# Reading a nanobody interface on an OsmC family protein

Target, a bacterial OsmC family protein: MHQIVVKYEGDLRTRARHLQSGNEIVTDAPIDNHGKGEAFSPTDLASAALASCILTIMGIVGERGGMELKGTRAEVTKDMSPNPRRISSIHVKIYFKIKSR

Starting nanobody (VHH): EVQLAESGGGLVEPGGSLRLSCAASGRNSTILIMGWGRQAPGKQRELVATINTDGSAIYVDSVKGRFTISRDNAKNTVYLQMNSLKPEDTAVYYCNAIYVGSGLSPSDSWGQGTQVTVSS

The site is largely hydrophobic. On the target it spans a helical face from A46 to G65, a loop carrying M67 and L69, and a strand from V92 to Y95 that leads into F96 and I98. The binder starts with CDR3 on the helical face, CDR2 beside the strand, CDR1 between them, and framework L47 hydrogen bonded, backbone to backbone, to target G65.

Numbering is sequential along each chain, with no antibody scheme. All structures and binding changes here are computed predictions, not observations. Each step is compared with the baseline, the best design so far.

## 1. L32Y/L104M/P106F

L32Y/L104M/P106F is predicted to bind worse than the start. In CDR1, Y32 trades target I94 for V92. In CDR3, M104 loses its hold on target L50, and F106 no longer reaches target I54. The new side chains may fit this surface less closely, though their effects cannot be separated.

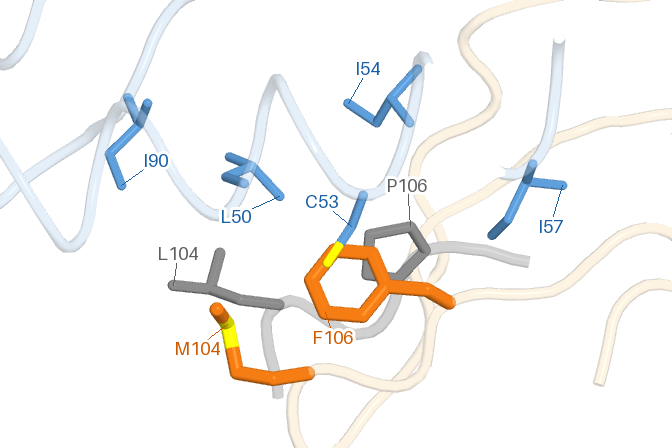
P106F and L104M near target L50, C53 and I54, with old side chains gray, new ones orange and target residues blue. In every panel, a dashed line is a polar contact in that particular model; the discussion ignores those that don't recur across predictions.

## 2. P106A

The calculation favors P106A, which becomes the baseline. Alanine keeps proline's contacts with target C53 and I54 but gives up L50. Since contact is lost, the benefit plausibly comes from a smaller side chain or a freer backbone letting CDR3 settle against the helix.

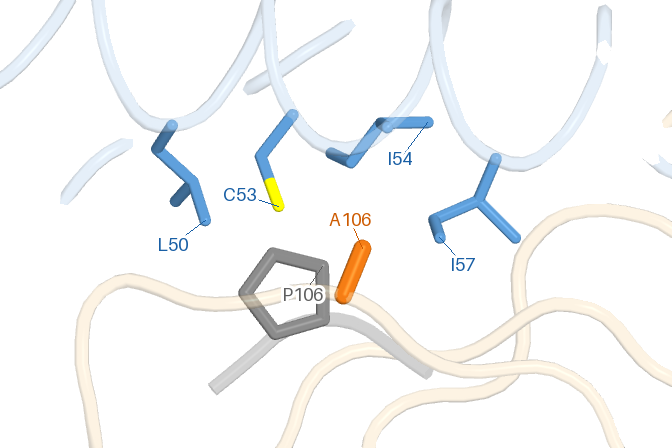
P106A beside target L50, C53, I54 and I57.

## 3. N52F/I58P/I98V

N52F/I58P/I98V is far inferior by the score, and no reliable complex emerges. In the baseline, CDR2's N52 hydrogen bonds to the backbone of target I94, its I58 rests on target M67 and F96, and CDR3's I98 covers target I57, M58 and V61. Phenylalanine cannot make that bond, proline may distort CDR2, and valine has less reach. Any could contribute.

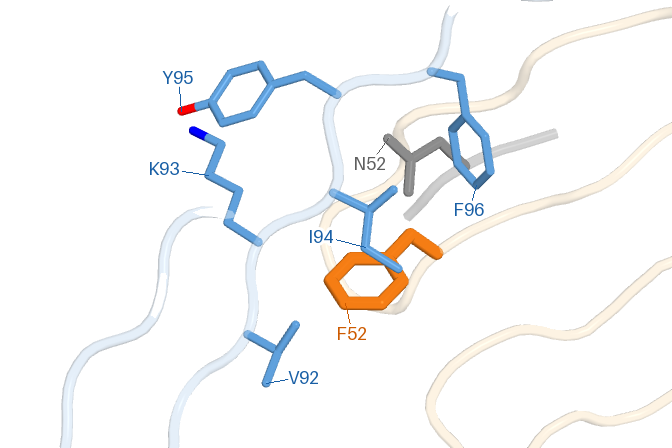
N52F beside the target segment from V92 to F96.

## 4. N52R/L104V/S107T

With N52R/L104V/S107T, predicted binding is much worse, and the binder's placement is again uncertain. Binder L104 had covered target L50, while S107 only grazed target I57. Both this step and the previous one replace binder N52, hinting that its short amide suits the strand edge better than a bulky group.

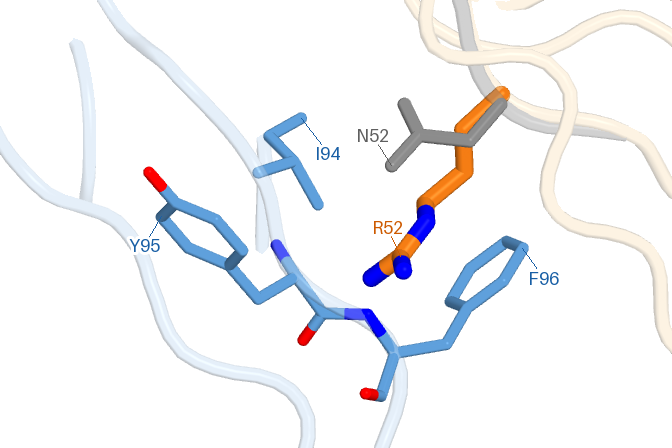
N52R, laid onto the earlier design's pose, near target I94, Y95 and F96.

## 5. T30I/A106P/D108E

The calculation strongly disfavors T30I/A106P/D108E and finds no dependable pose. Binder T30 had no stable contact, whereas D108 lay against target I57 and V61. The starting design docked with P106, so proline alone seems an incomplete explanation.

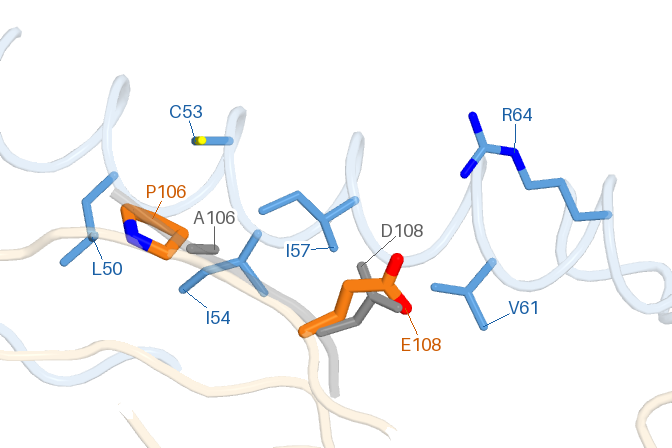
A106P and D108E along target C53, I54, I57 and V61.

## 6. I58L/N96R/G103Q

I58L/N96R/G103Q is predicted to bind far worse. Binder L58 still meets target M67 and F96, R96 presses more closely on target V61, and Q103 makes no lasting contact. However, binder I98 loses V61, and L47 loses its bond to target G65. The arginine may be crowding out useful neighbors.

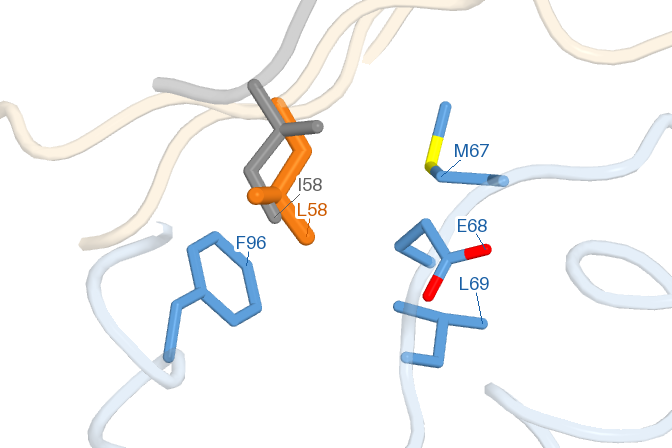
I58L near target M67, L69 and F96.

## 7. D108Y

On its own, D108Y is inferior by the score. Tyrosine meets the same target residues as aspartate, I57 and V61. Elsewhere, binder D54 gains a salt bridge with target K93, but I33 leaves target F96 and the L47 bond to target G65 breaks. The ring appears to shift the binder in this background.

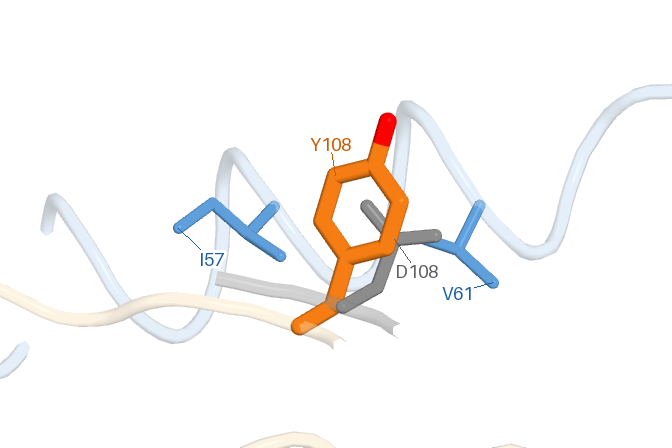
D108Y beside target I57 and V61.

## 8. L32K/T50I/S56E

L32K/T50I/S56E is predicted to bind better and becomes the baseline. Binder K32 keeps leucine's contact with target I54 and exchanges I94 for V92, hydrogen bonding to its backbone. In CDR2, I50 adds target L69 to M67 and F96. E56 bonds to the backbone of target F96, which serine only brushed, and reaches target I98. Binder D54 also pairs with target K93.

Polar groups find backbone partners while a nonpolar side chain extends the packing. That combination probably explains the gain, though no single mutation can be credited.

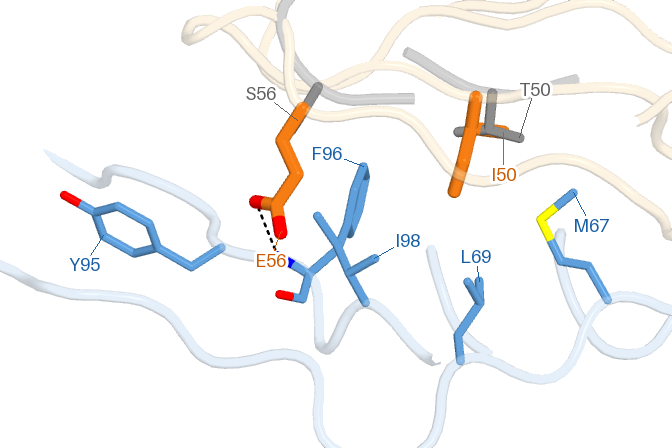
T50I and S56E among target M67, L69, F96 and I98.

## 9. I33V/N52L/L104P

By the score, I33V/N52L/L104P is far inferior. The shorter V33 in CDR1 keeps target M58 but loses I94 and F96. Binder L52 cannot replace asparagine's bond to target I94, and P104 gives up target A46. Binder K32 and L47 also lose their backbone partners, so the loss of three hydrogen bonds is a likely cost.

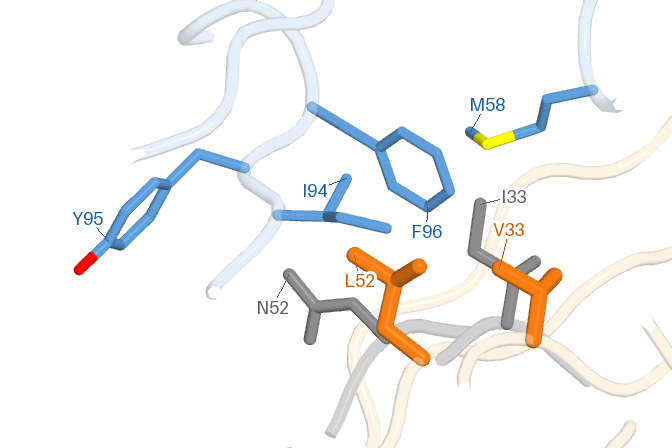
N52L and I33V near target M58, I94 and F96.

## 10. I98L/S107N/D108S

Predicted binding is worse with I98L/S107N/D108S. Binder L98 retains target I57 and M58 but misses V61, S108 only skims target I57 and V61, and N107 adds little. Coverage of the hydrophobic helix thins, suggesting that shape matters even between isoleucine and leucine.

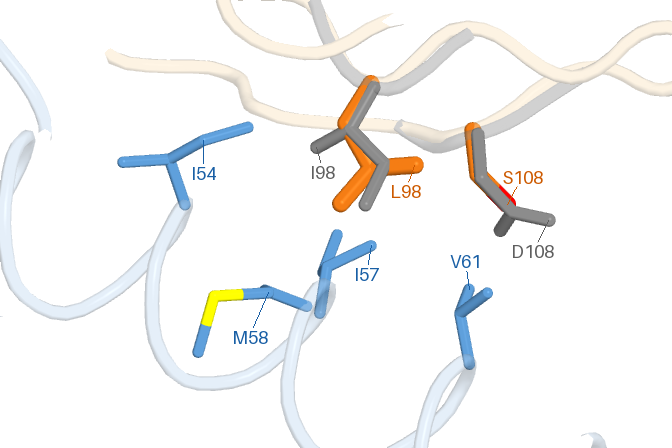
I98L and D108S against target I57, M58 and V61.

## 11. D54N/L104I/D108Y

D54N/L104I/D108Y is favored by the calculation and is carried forward. In CDR2, N54 exchanges the salt bridge with target K93 for packing against it and a hydrogen bond to the backbone of target I94. Binder I104 spreads from target A46 onto A49 and L50. Y108 now hydrogen bonds to target R64 while covering I57 and V61.

The same tyrosine was disfavored in step 7, where it lacked that bond. Either its surroundings now suit it, or the other two mutations outweigh its cost.

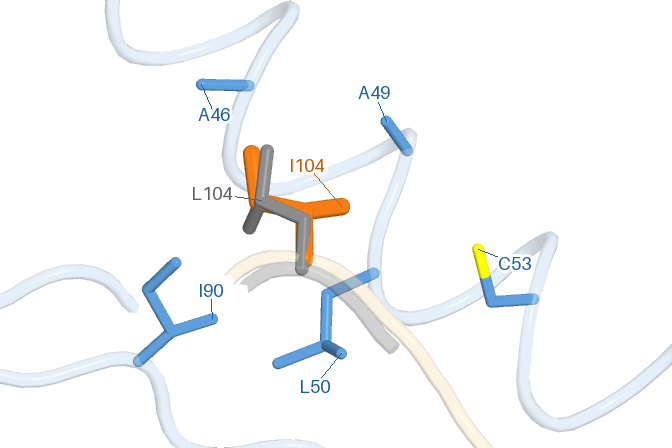
L104I near target A46, A49 and L50.

## 12. A57Q/I58A/Y108R

A57Q/I58A/Y108R is predicted to bind much worse. Binder position 57 remains peripheral, but A58 loses target F96. R108 drops the bond to target R64 and may be repelled by its like charge. Binder L47 also parts from target G65 and M67.

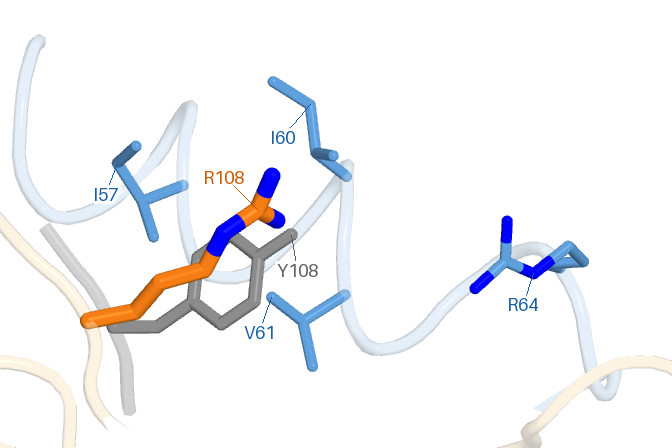
Y108R near target I57, V61 and R64.

## 13. A106P

The calculation strongly disfavors A106P. Proline regains target L50 but loses I57, and its neighbors suffer: binder I104 leaves target A46 and A49, and binder I98 leaves target I57. Together with step 2, this single mutation suggests that proline holds CDR3 in a less suitable shape.

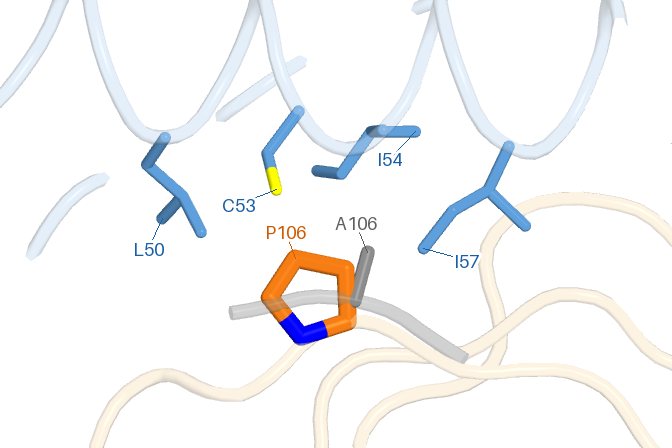
A106P against target L50, C53, I54 and I57.

## 14. S107E

S107E leaves the score essentially unchanged, so the baseline stays. Like serine, glutamate only grazes target I57, and the contact changes elsewhere are minor. This position probably has room for a charged side chain.

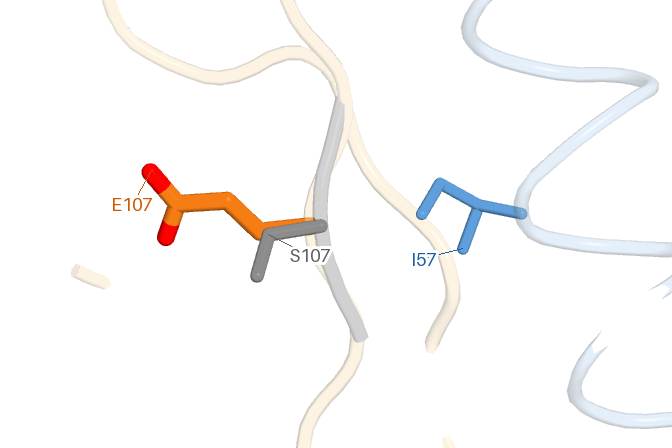
S107E beside target I57.

## 15. K32L/I98T/Y108E

K32L/I98T/Y108E is inferior by the score. Binder L32 gains target I94 but cannot hydrogen bond to V92. The smaller, polar T98 loses target M58 and V61. E108 makes no bond to target R64 despite its opposite charge. Both packing and polar contacts are lost, and either could account for the decline.

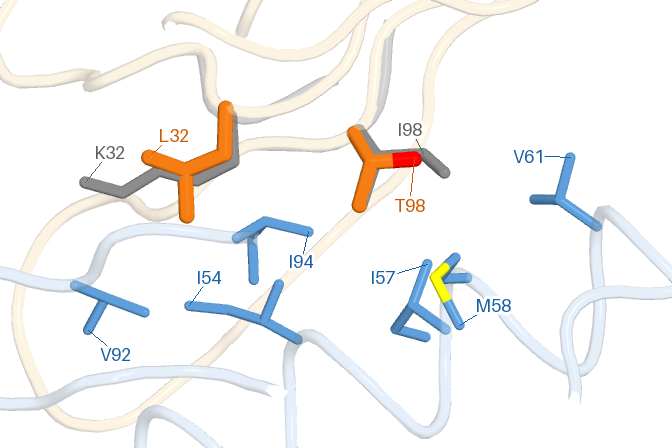
K32L and I98T near target I54, M58, V61 and V92.

## 16. E56I/S105Y/Y108Q

For E56I/S105Y/Y108Q, predicted binding is far worse. Binder I56 touches target F96 and I98 but forfeits the bond to the F96 backbone. Y105 stays marginal, Q108 loses target V61 and R64, and the L47 bond to target G65 goes too. Added hydrophobic surface apparently does not repay these losses.

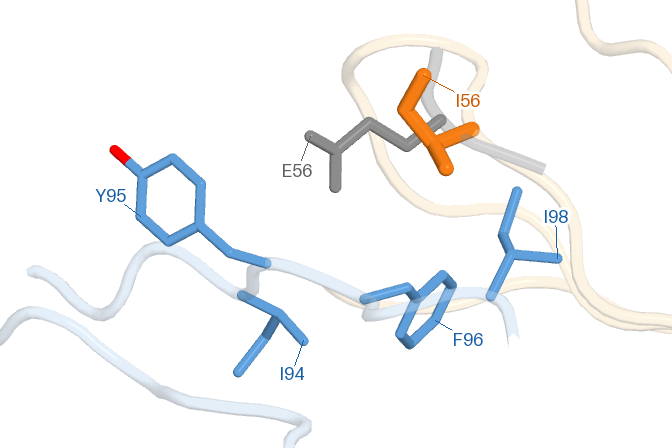
E56I beside target Y95, F96 and I98.

## 17. K32L/N54D/A106P

K32L/N54D/A106P is strongly disfavored by the calculation. Binder L32 and D54 give up the bonds to the backbone of target V92 and I94, although the salt bridge to target K93 returns. Binder I104 again leaves target A46 and A49. Proline alone caused a large decline in step 13, so this says little about the other reversions.

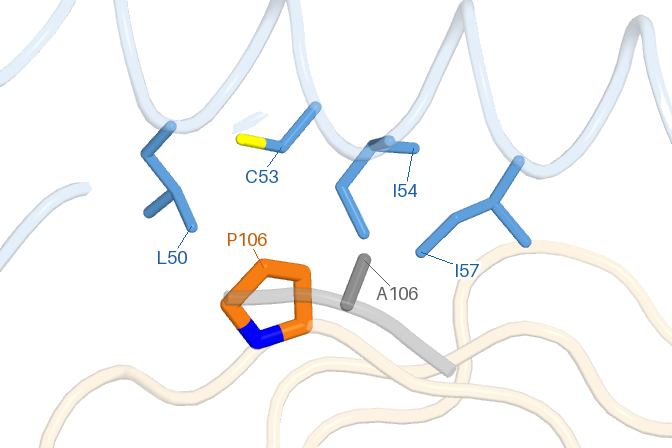
A106P near target L50, C53, I54 and I57.

## What this target wants

The best design comes from step 11 and carries L32K/T50I/D54N/S56E/L104I/P106A/D108Y. It is predicted to bind far better than the start, with a confidently modelled interface.

Final nanobody: EVQLAESGGGLVEPGGSLRLSCAASGRNSTIKIMGWGRQAPGKQRELVAIINTNGEAIYVDSVKGRFTISRDNAKNTVYLQMNSLKPEDTAVYYCNAIYVGSGISASYSWGQGTQVTVSS

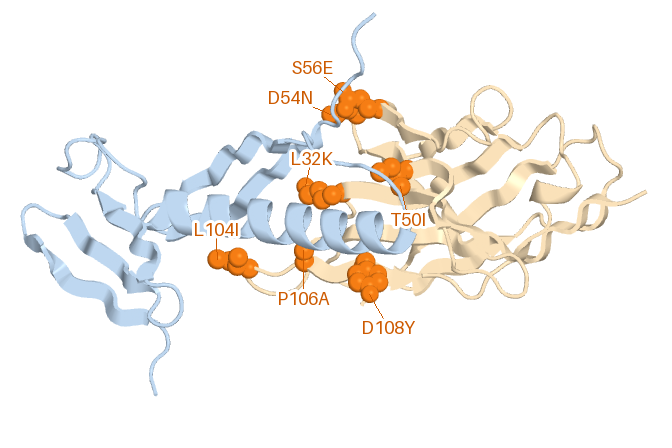
The final complex, with the target pale blue, the binder pale orange and side chains that differ from the start as orange spheres.

Along the target's strand edge, the predictions favor polar residues that reach its backbone: binder K32 for V92, N52 and N54 for I94, and E56 for F96. Beside them, they favor branched hydrophobic side chains, with binder I33, I50 and I58 together covering target M58, M67, L69 and F96.

On the helical face, the favored pattern is nonpolar packing from binder I98, V100 and I104, with a small alanine at 106, the preference best supported by single mutations. Binder Y108 appears to suit a setting where it can reach target R64, while position 107 tolerates glutamate.

The predictions argue against proline at binder position 106, replacing N52, and trimming I33, I58 or I98, although only the proline was tested alone. They also favor keeping framework L47 in place, since every variant seen to lose its backbone bond to target G65 is predicted to bind worse.